# Designing a minibinder against an Acinetobacter DUF1311 protein

The target is a DUF1311 domain-containing protein from Acinetobacter.

Target sequence: MKKIVLLGICLASSLTFAAGQDTDACNELADLAAAVMQQRQDGVPLETQERIALEFEDESKALYEEIVQASYEQPIYRTDLVKQQSVEKIRKQYFELCMAAEKVH

Starting binder: SEEEEEELKELLIIFVDLVMFYLKNDDEEVKKFLEEEMIKTVKKIGKIFPDKEDLKSLLLDVMEEEYPEEPNEPLQEAVLEKFEKLWKEVIQ

Predicted structure:
Amino acid sequence: MKKIVLLGICLASSLTFAAGQDTDACNELADLAAAVMQQRQDGVPLETQERIALEFEDESKALYEEIVQASYEQPIYRTDLVKQQSVEKIRKQYFELCMAAEKVH
Amino acid sequence: SEEEEEELKELLIIFVDLVMFYLKNDDEEVKKFLEEEMIKTVKKIGKIFPDKEDLKSLLLDVMEEEYPEEPNEPLQEAVLEKFEKLWKEVIQ
Repeated sequence: MKKIVLLGICLASSLTFAAGQDTDACNELADLAAAVMQQRQDGVPLETQERIALEFEDESKALYEEIVQASYEQPIYRTDLVKQQSVEKIRKQYFELCMAAEKVH
Repeated sequence: SEEEEEELKELLIIFVDLVMFYLKNDDEEVKKFLEEEMIKTVKKIGKIFPDKEDLKSLLLDVMEEEYPEEPNEPLQEAVLEKFEKLWKEVIQ
């Protein structure tokens, strides 16, 4: 079910080059932020994220480290409901930040 | 009973989670949802253990035991203030 819904969304997003590319890039960034927060809520230690960050270079590394910092400033919540809300919040924050930066052009 | 104490601890943990996230969120629809969940939780707590002052002490214990990376007095005060406000509105 969840995989089918995600696949359908991807198919529907094959639109104009400029608009589709901006949205796709921002969704990818938002998905990365969500994944890092999910790992935080699952108890993955900061050291693991620091090791992963070494696989990135230059601006990508700085961005990853920022996401890790934002995620790890949050507590590890105990309840599934609040864990899910924290993941969705950081996803939305980075999606919106990304979309705002693209519009500056 | 042990079952009631365990259920009470779980409800206190849920309440702390909801308040902590509520304080960090700017989205009005999400905050409204979280506050509705807080109210439901307070109602359940009041059915099990009606002594507000003992509950405030237990909340602090839960925060220190279950959230060891978040020991800060301003946050503890905010959680207690929210609990007291909702208790007054819902139980009293």

All structures and effects described here come from computation, not from experiment.

## The binder's first helix

What does F21L do to the starting design? Predicted affinity falls. In the binder's first helix, F21 lies against the target's Y77, V82, Q85, S86 and K89. Leucine keeps the other contacts but loses K89, suggesting that the broad aromatic ring covers this surface better.

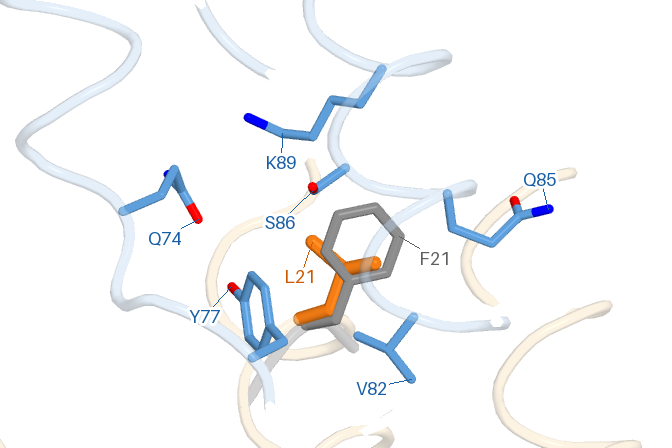
F21L beside target Y77, V82, Q85, S86 and K89, with the old side chain gray, the new one orange and target residues blue. Throughout, dashed lines are the polar contacts of just the one model drawn; some don't hold up in repeat predictions, and the text doesn't count them.

How do D17W, E37R and E69S fare together? They are predicted to weaken binding greatly, and the complex can no longer be modelled with confidence. Binder D17 normally hydrogen-bonds to the backbone of target R78 and T79, and to the T79 side chain, while E37 and E69 only graze the target. Bulky tryptophan cannot reproduce those bonds, making it the likeliest cause, though it is not tested alone.

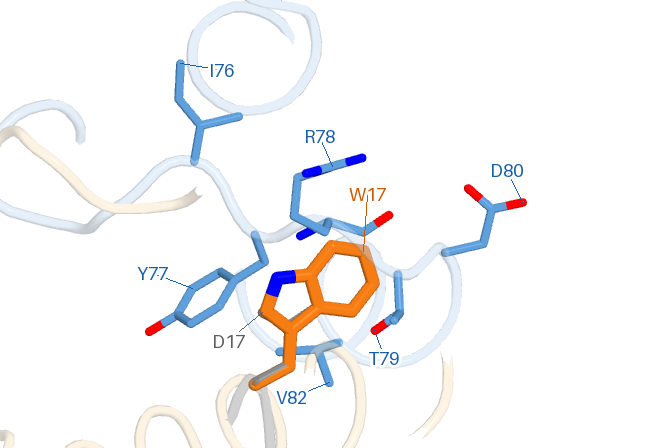
D17W overlaid on the earlier design's pose, with target Y77, R78, T79 and V82.

What happens with K24A and V30L? Predicted affinity rises, and the pair is carried forward as the current lead. Binder K24 rested against target Q74 and P75, with its backbone hydrogen-bonded to K89, whereas alanine makes only glancing contacts. In the second helix, L30 brushes target Q85 much as valine did, and binder E70 loses touch with P75. These contacts don't explain the gain, though removing a positive charge near the target's K89 may help.

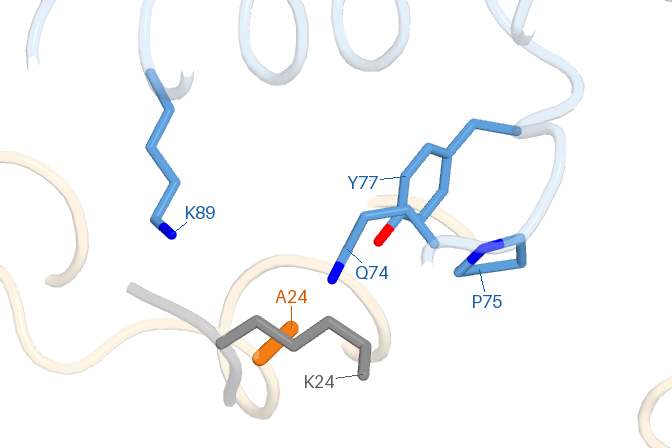
K24A with target Q74, P75, Y77 and K89.

And I14R, further back along the first helix? It is predicted to strengthen binding and joins the current lead. Isoleucine sat against target T79, while arginine only skims T79 and L81. With looser contact than before, the source of the improvement is unclear.

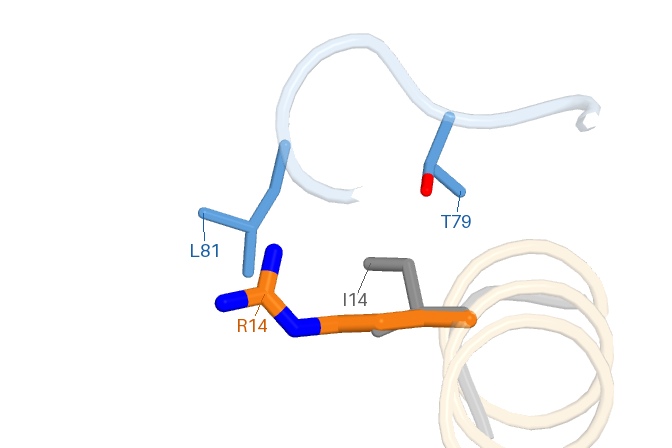
I14R next to target T79 and L81.

## The loops and the second helix

What comes of D27E, in the loop after the first helix? Predicted affinity holds about steady, so the current lead stays. Either acid forms a salt bridge with target K92, whose flexible side chain can probably accommodate the extra length.

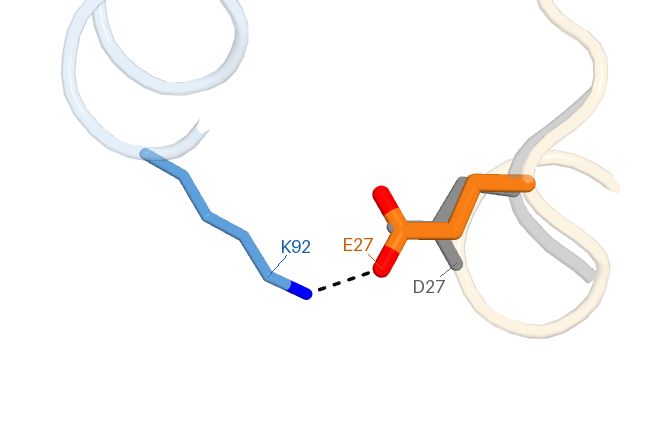
D27E with target K92.

How does E37K, a charge reversal in the second helix, turn out? It is predicted to weaken binding and is dropped. Binder E37 rests against target L81 in the current lead, and lysine does too, so that contact doesn't account for the loss. One possibility is that a positive charge suits this site poorly, since the target already displays R78, K89 and K92 there.

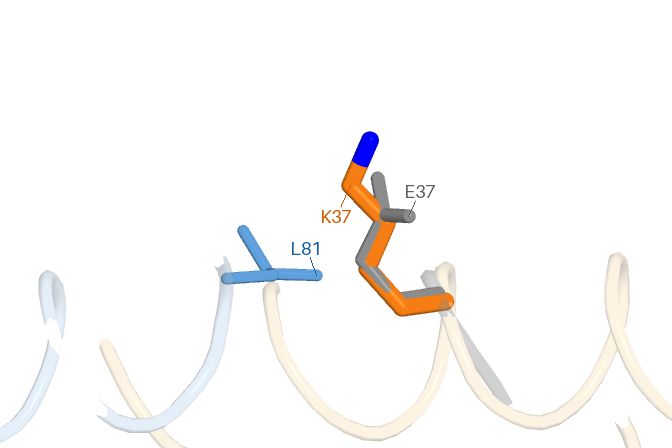
E37K beside target L81.

What about P50G, in a later loop? Predicted affinity is essentially unchanged, and proline stays. Neither residue makes lasting contact with the target, so the added flexibility seems to matter little to the interface.

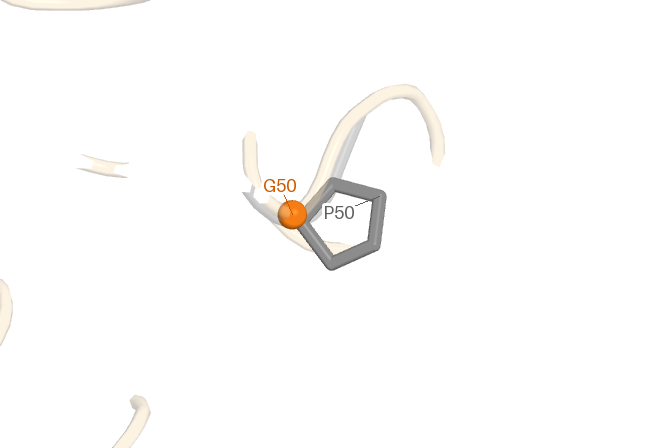
P50G, with no target residue close enough to draw.

Where do N25E, L30H and Y67E take the design? Predicted affinity stays about level, and none is kept. Binder E25 turns a simple contact with target K89 into a salt bridge. However, H30 gives up leucine's contact with K89 and merely grazes K92, and E67 loses tyrosine's contact with R78. Binder R14 draws closer to T79, and V62 and E66 add contacts with R78, so gains and losses may cancel.

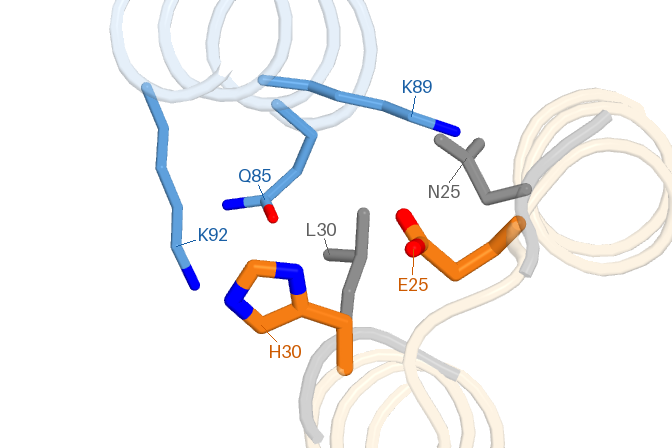
L30H and N25E with target Q85, K89 and K92.

## Around the target's R78, T79 and K89

What is the effect of D17E, N25A and E66D? Predicted affinity falls sharply, and the set is discarded. Binder E17 keeps the hydrogen bonds to target R78 and T79 but no longer fits snugly against them. A25 loses K89, while D66 swaps a backbone hydrogen bond to R78 for a salt bridge. Binder M20, L30 and Y67 also lose their contacts with P75, K89 and R78, respectively. The longer acid at 17 may push the surfaces apart, but this trial cannot separate the mutations.

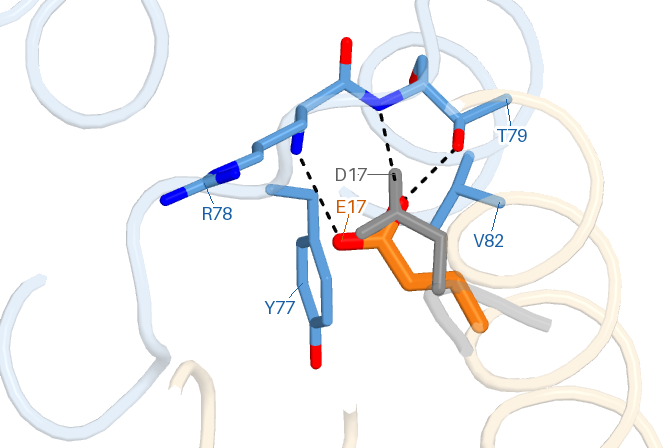
D17E among target Y77, R78, T79 and V82.

How does the design respond to R14L, V16I and N25S? The combination is predicted to strengthen binding and becomes the current lead. Binder L14 settles against target T79, which arginine only skimmed. Position 16 has no consistent target contact as either residue, and S25 touches K89 more lightly than asparagine did. Leucine meeting threonine's methyl group is a plausible source of the gain, although the credit belongs to the set.

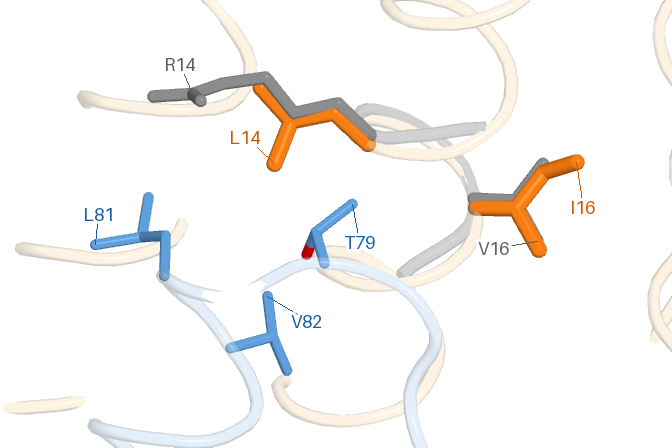
R14L and V16I with target T79, L81 and V82.

What follows from A24L, E66M and E70P? Predicted affinity barely moves, leaving the current lead in place. The lead's A24 hydrogen-bonds to target K89 through its backbone, and leucine trades that bond for contact with P75. Meanwhile, proline loses the P75 contact that E70 has regained in the lead. M66 preserves the bond to target R78, which comes from the binder's backbone and needs no acidic side chain.

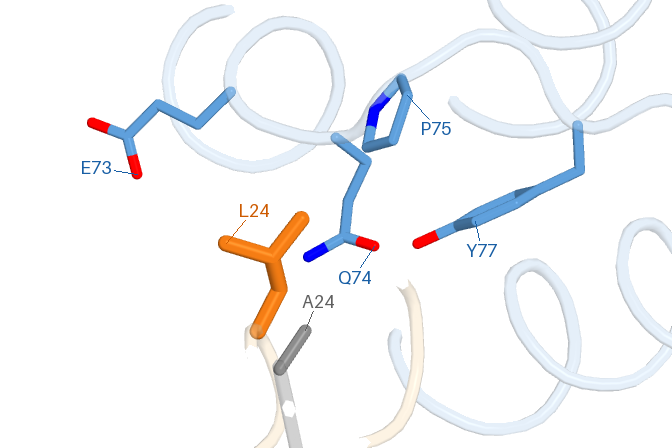
A24L near target Q74, P75 and Y77.

What do Y22K and S25T bring? Predicted affinity is much the same, and neither is adopted. Binder position 22 stays clear of the target as tyrosine or lysine. Threonine's extra methyl group makes fuller contact with target K89, but A24 loses its hydrogen bond to that lysine, perhaps offsetting any benefit.

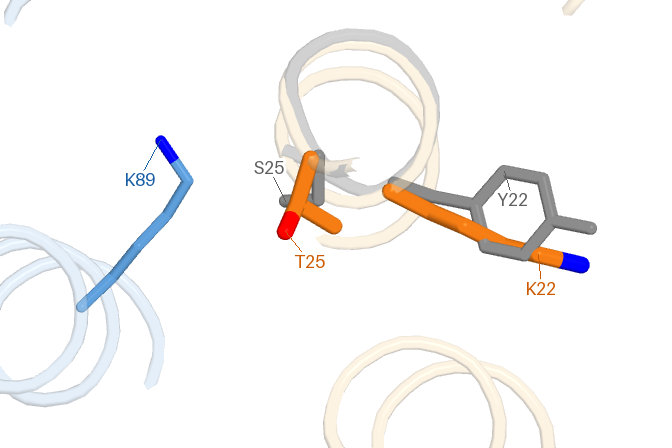
S25T and Y22K, shown with target K89.

## Binder position 21 and the target helix

What does F21K do? It is predicted to weaken binding severely, leaving no reliable model of the complex. Lysine replaces the broad ring spanning target Y77, V82, Q85, S86 and K89 with a narrow, charged chain. It probably covers the patch poorly, and its charge may be unwelcome near K89.

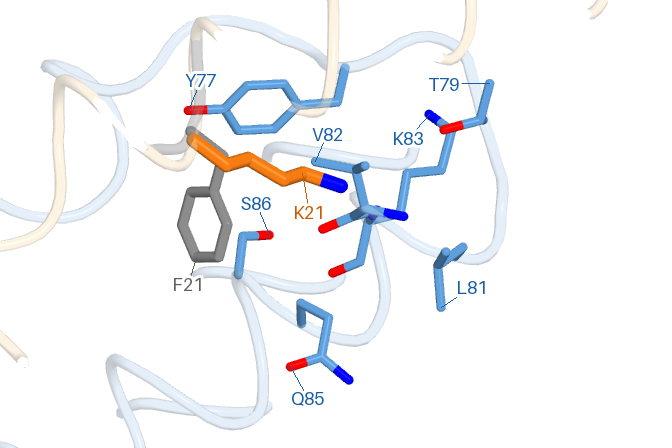
F21K superimposed on the earlier design's pose, with target Y77, V82, Q85 and S86.

How do L14Y, F21N and E66M perform? Predicted affinity falls steeply, and again the binder cannot be placed with confidence. Small, polar asparagine is the main suspect, since it removes the ring at 21 and E66M appeared earlier in a neutral combination. Tyrosine at 14 could also crowd target T79.

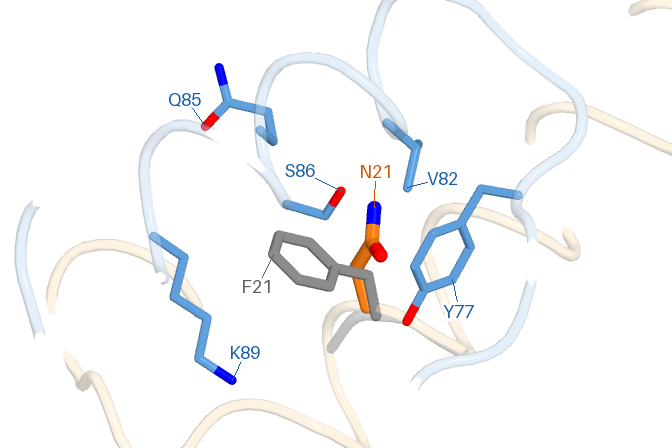
F21N overlaid on the earlier design's pose, with target Y77, V82, Q85, S86 and K89.

What about F21Y paired with D27E? The pair is predicted to weaken binding by a large margin and is not kept. Binder Y21 retains most of phenylalanine's contacts and adds a hydrogen bond to the backbone of target Q85, but loses K89. The A24 bond to K89 and the salt bridge from position 27 to K92 also vanish. Since D27E alone was neutral in an earlier lead, the added hydroxyl may be shifting this end of the binder.

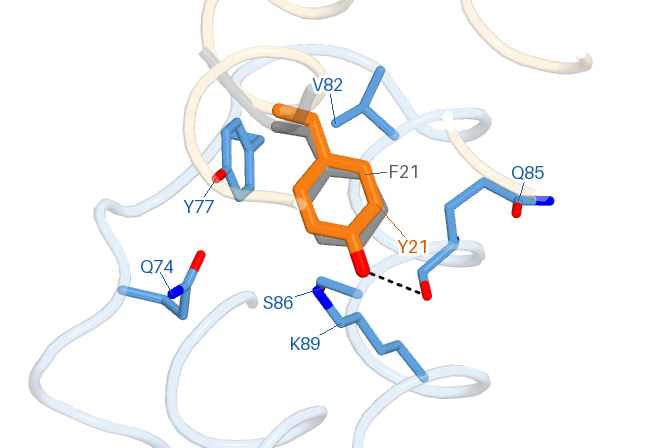
F21Y with target Y77, V82, Q85, S86 and K89.

## The flanks at target R78 and L81

How does E66D behave alone? Predicted affinity remains about the same, and E66 stays. Both acids hydrogen-bond to target R78 through the backbone of the binder's third helix. That tolerance points away from E66D as the cause of the large loss when it accompanied D17E and N25A.

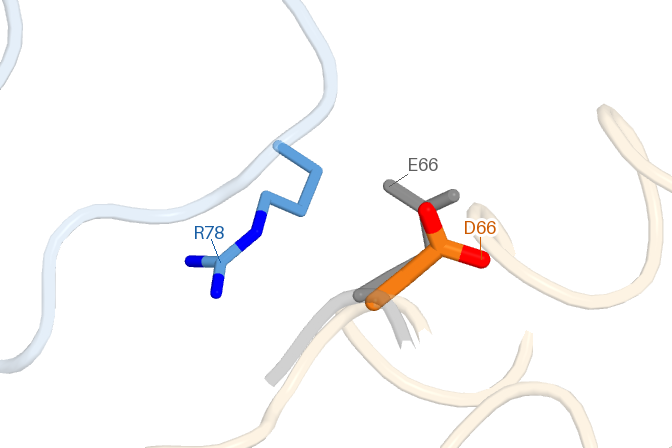
E66D beside target R78.

What happens with E37I? Predicted affinity falls, so the mutation is set aside. Isoleucine still meets target L81, a seemingly natural hydrophobic pairing, but binder F33 loses contact with Q85. Lysine also kept L81 and did worse, so glutamate probably contributes something more, perhaps its negative charge.

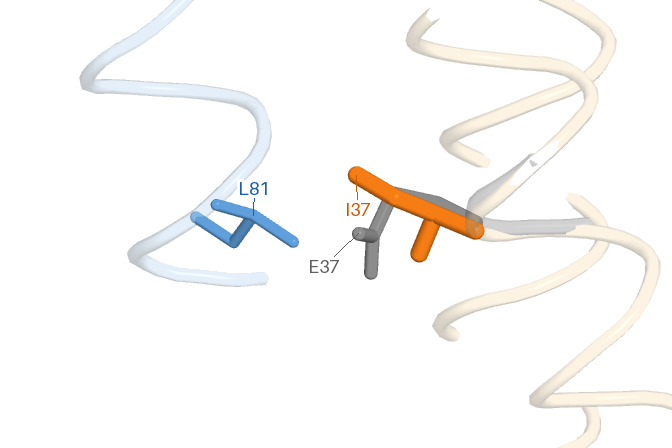
E37I next to target L81.

How do I13N and Y67E fare? They are predicted to weaken binding and are not carried forward. Binder N13 stays against target R78 and adds a hydrogen bond, while E67 loses tyrosine's contact with it. Binder I16 and V62 gain contacts with R78, as L14 does with L81, but E66 loses its bond to R78. The arginine's long side chain may prefer nonpolar or aromatic neighbors, though neither mutation is tested alone.

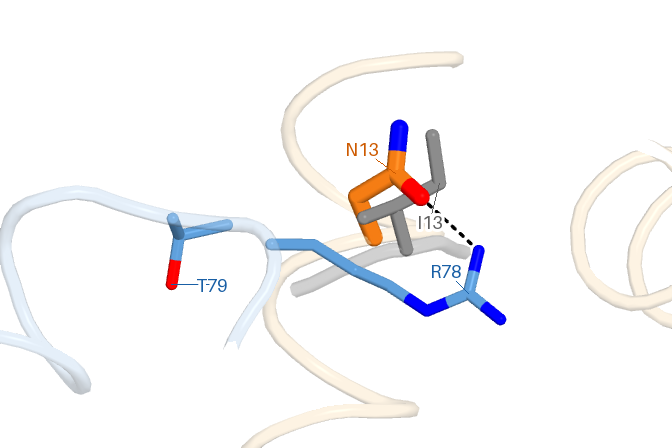
I13N with target R78 and T79.

## The interface as a whole

The best design is the lead that emerged from R14L, V16I and N25S. Relative to the start it carries I14L, V16I, K24A, N25S and V30L, with far higher predicted affinity and a confidently modelled interface.

Final binder: SEEEEEELKELLILFIDLVMFYLASDDEELKKFLEEEMIKTVKKIGKIFPDKEDLKSLLLDVMEEEYPEEPNEPLQEAVLEKFEKLWKEVIQ

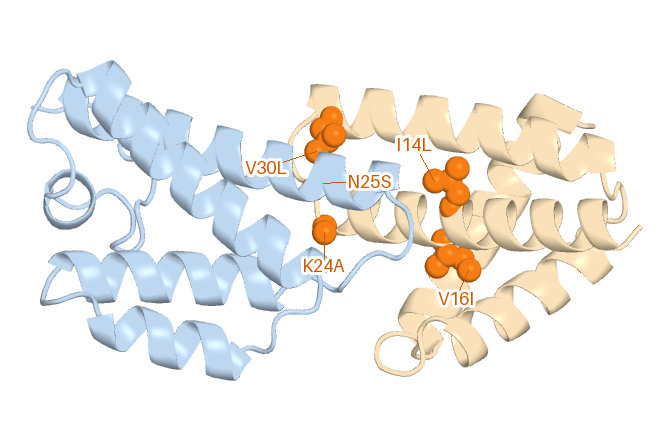
The final complex, with the target pale blue, the binder pale orange and side chains that differ from the start as orange spheres.

The predictions favor a binder built around positions 17 and 21 of its first helix. Position 17 appears to need a short acid that hydrogen-bonds to the target's R78–T79 loop, as both combinations that replace aspartate do far worse. Position 21 favors phenylalanine, spanning target Y77, V82, Q85, S86 and K89. Smaller, charged or polar replacements look best avoided, and even tyrosine is suspect.

Around this core, the best model places nonpolar and aromatic side chains against the target: I13 and Y67 at R78, L14 at T79, L18 at V82, M20 at P75 and Y77, L30 at K89, and F33 at Q85. It also keeps an acid at 27 for target K92, and glutamate at 37, where lysine and isoleucine both lower predicted affinity. Small residues at 24 and 25 accompany the gains, while positions 22, 50 and 66 appear tolerant. In these predictions, a new hydrogen bond or salt bridge brings no net benefit when it comes with the loss of existing contacts.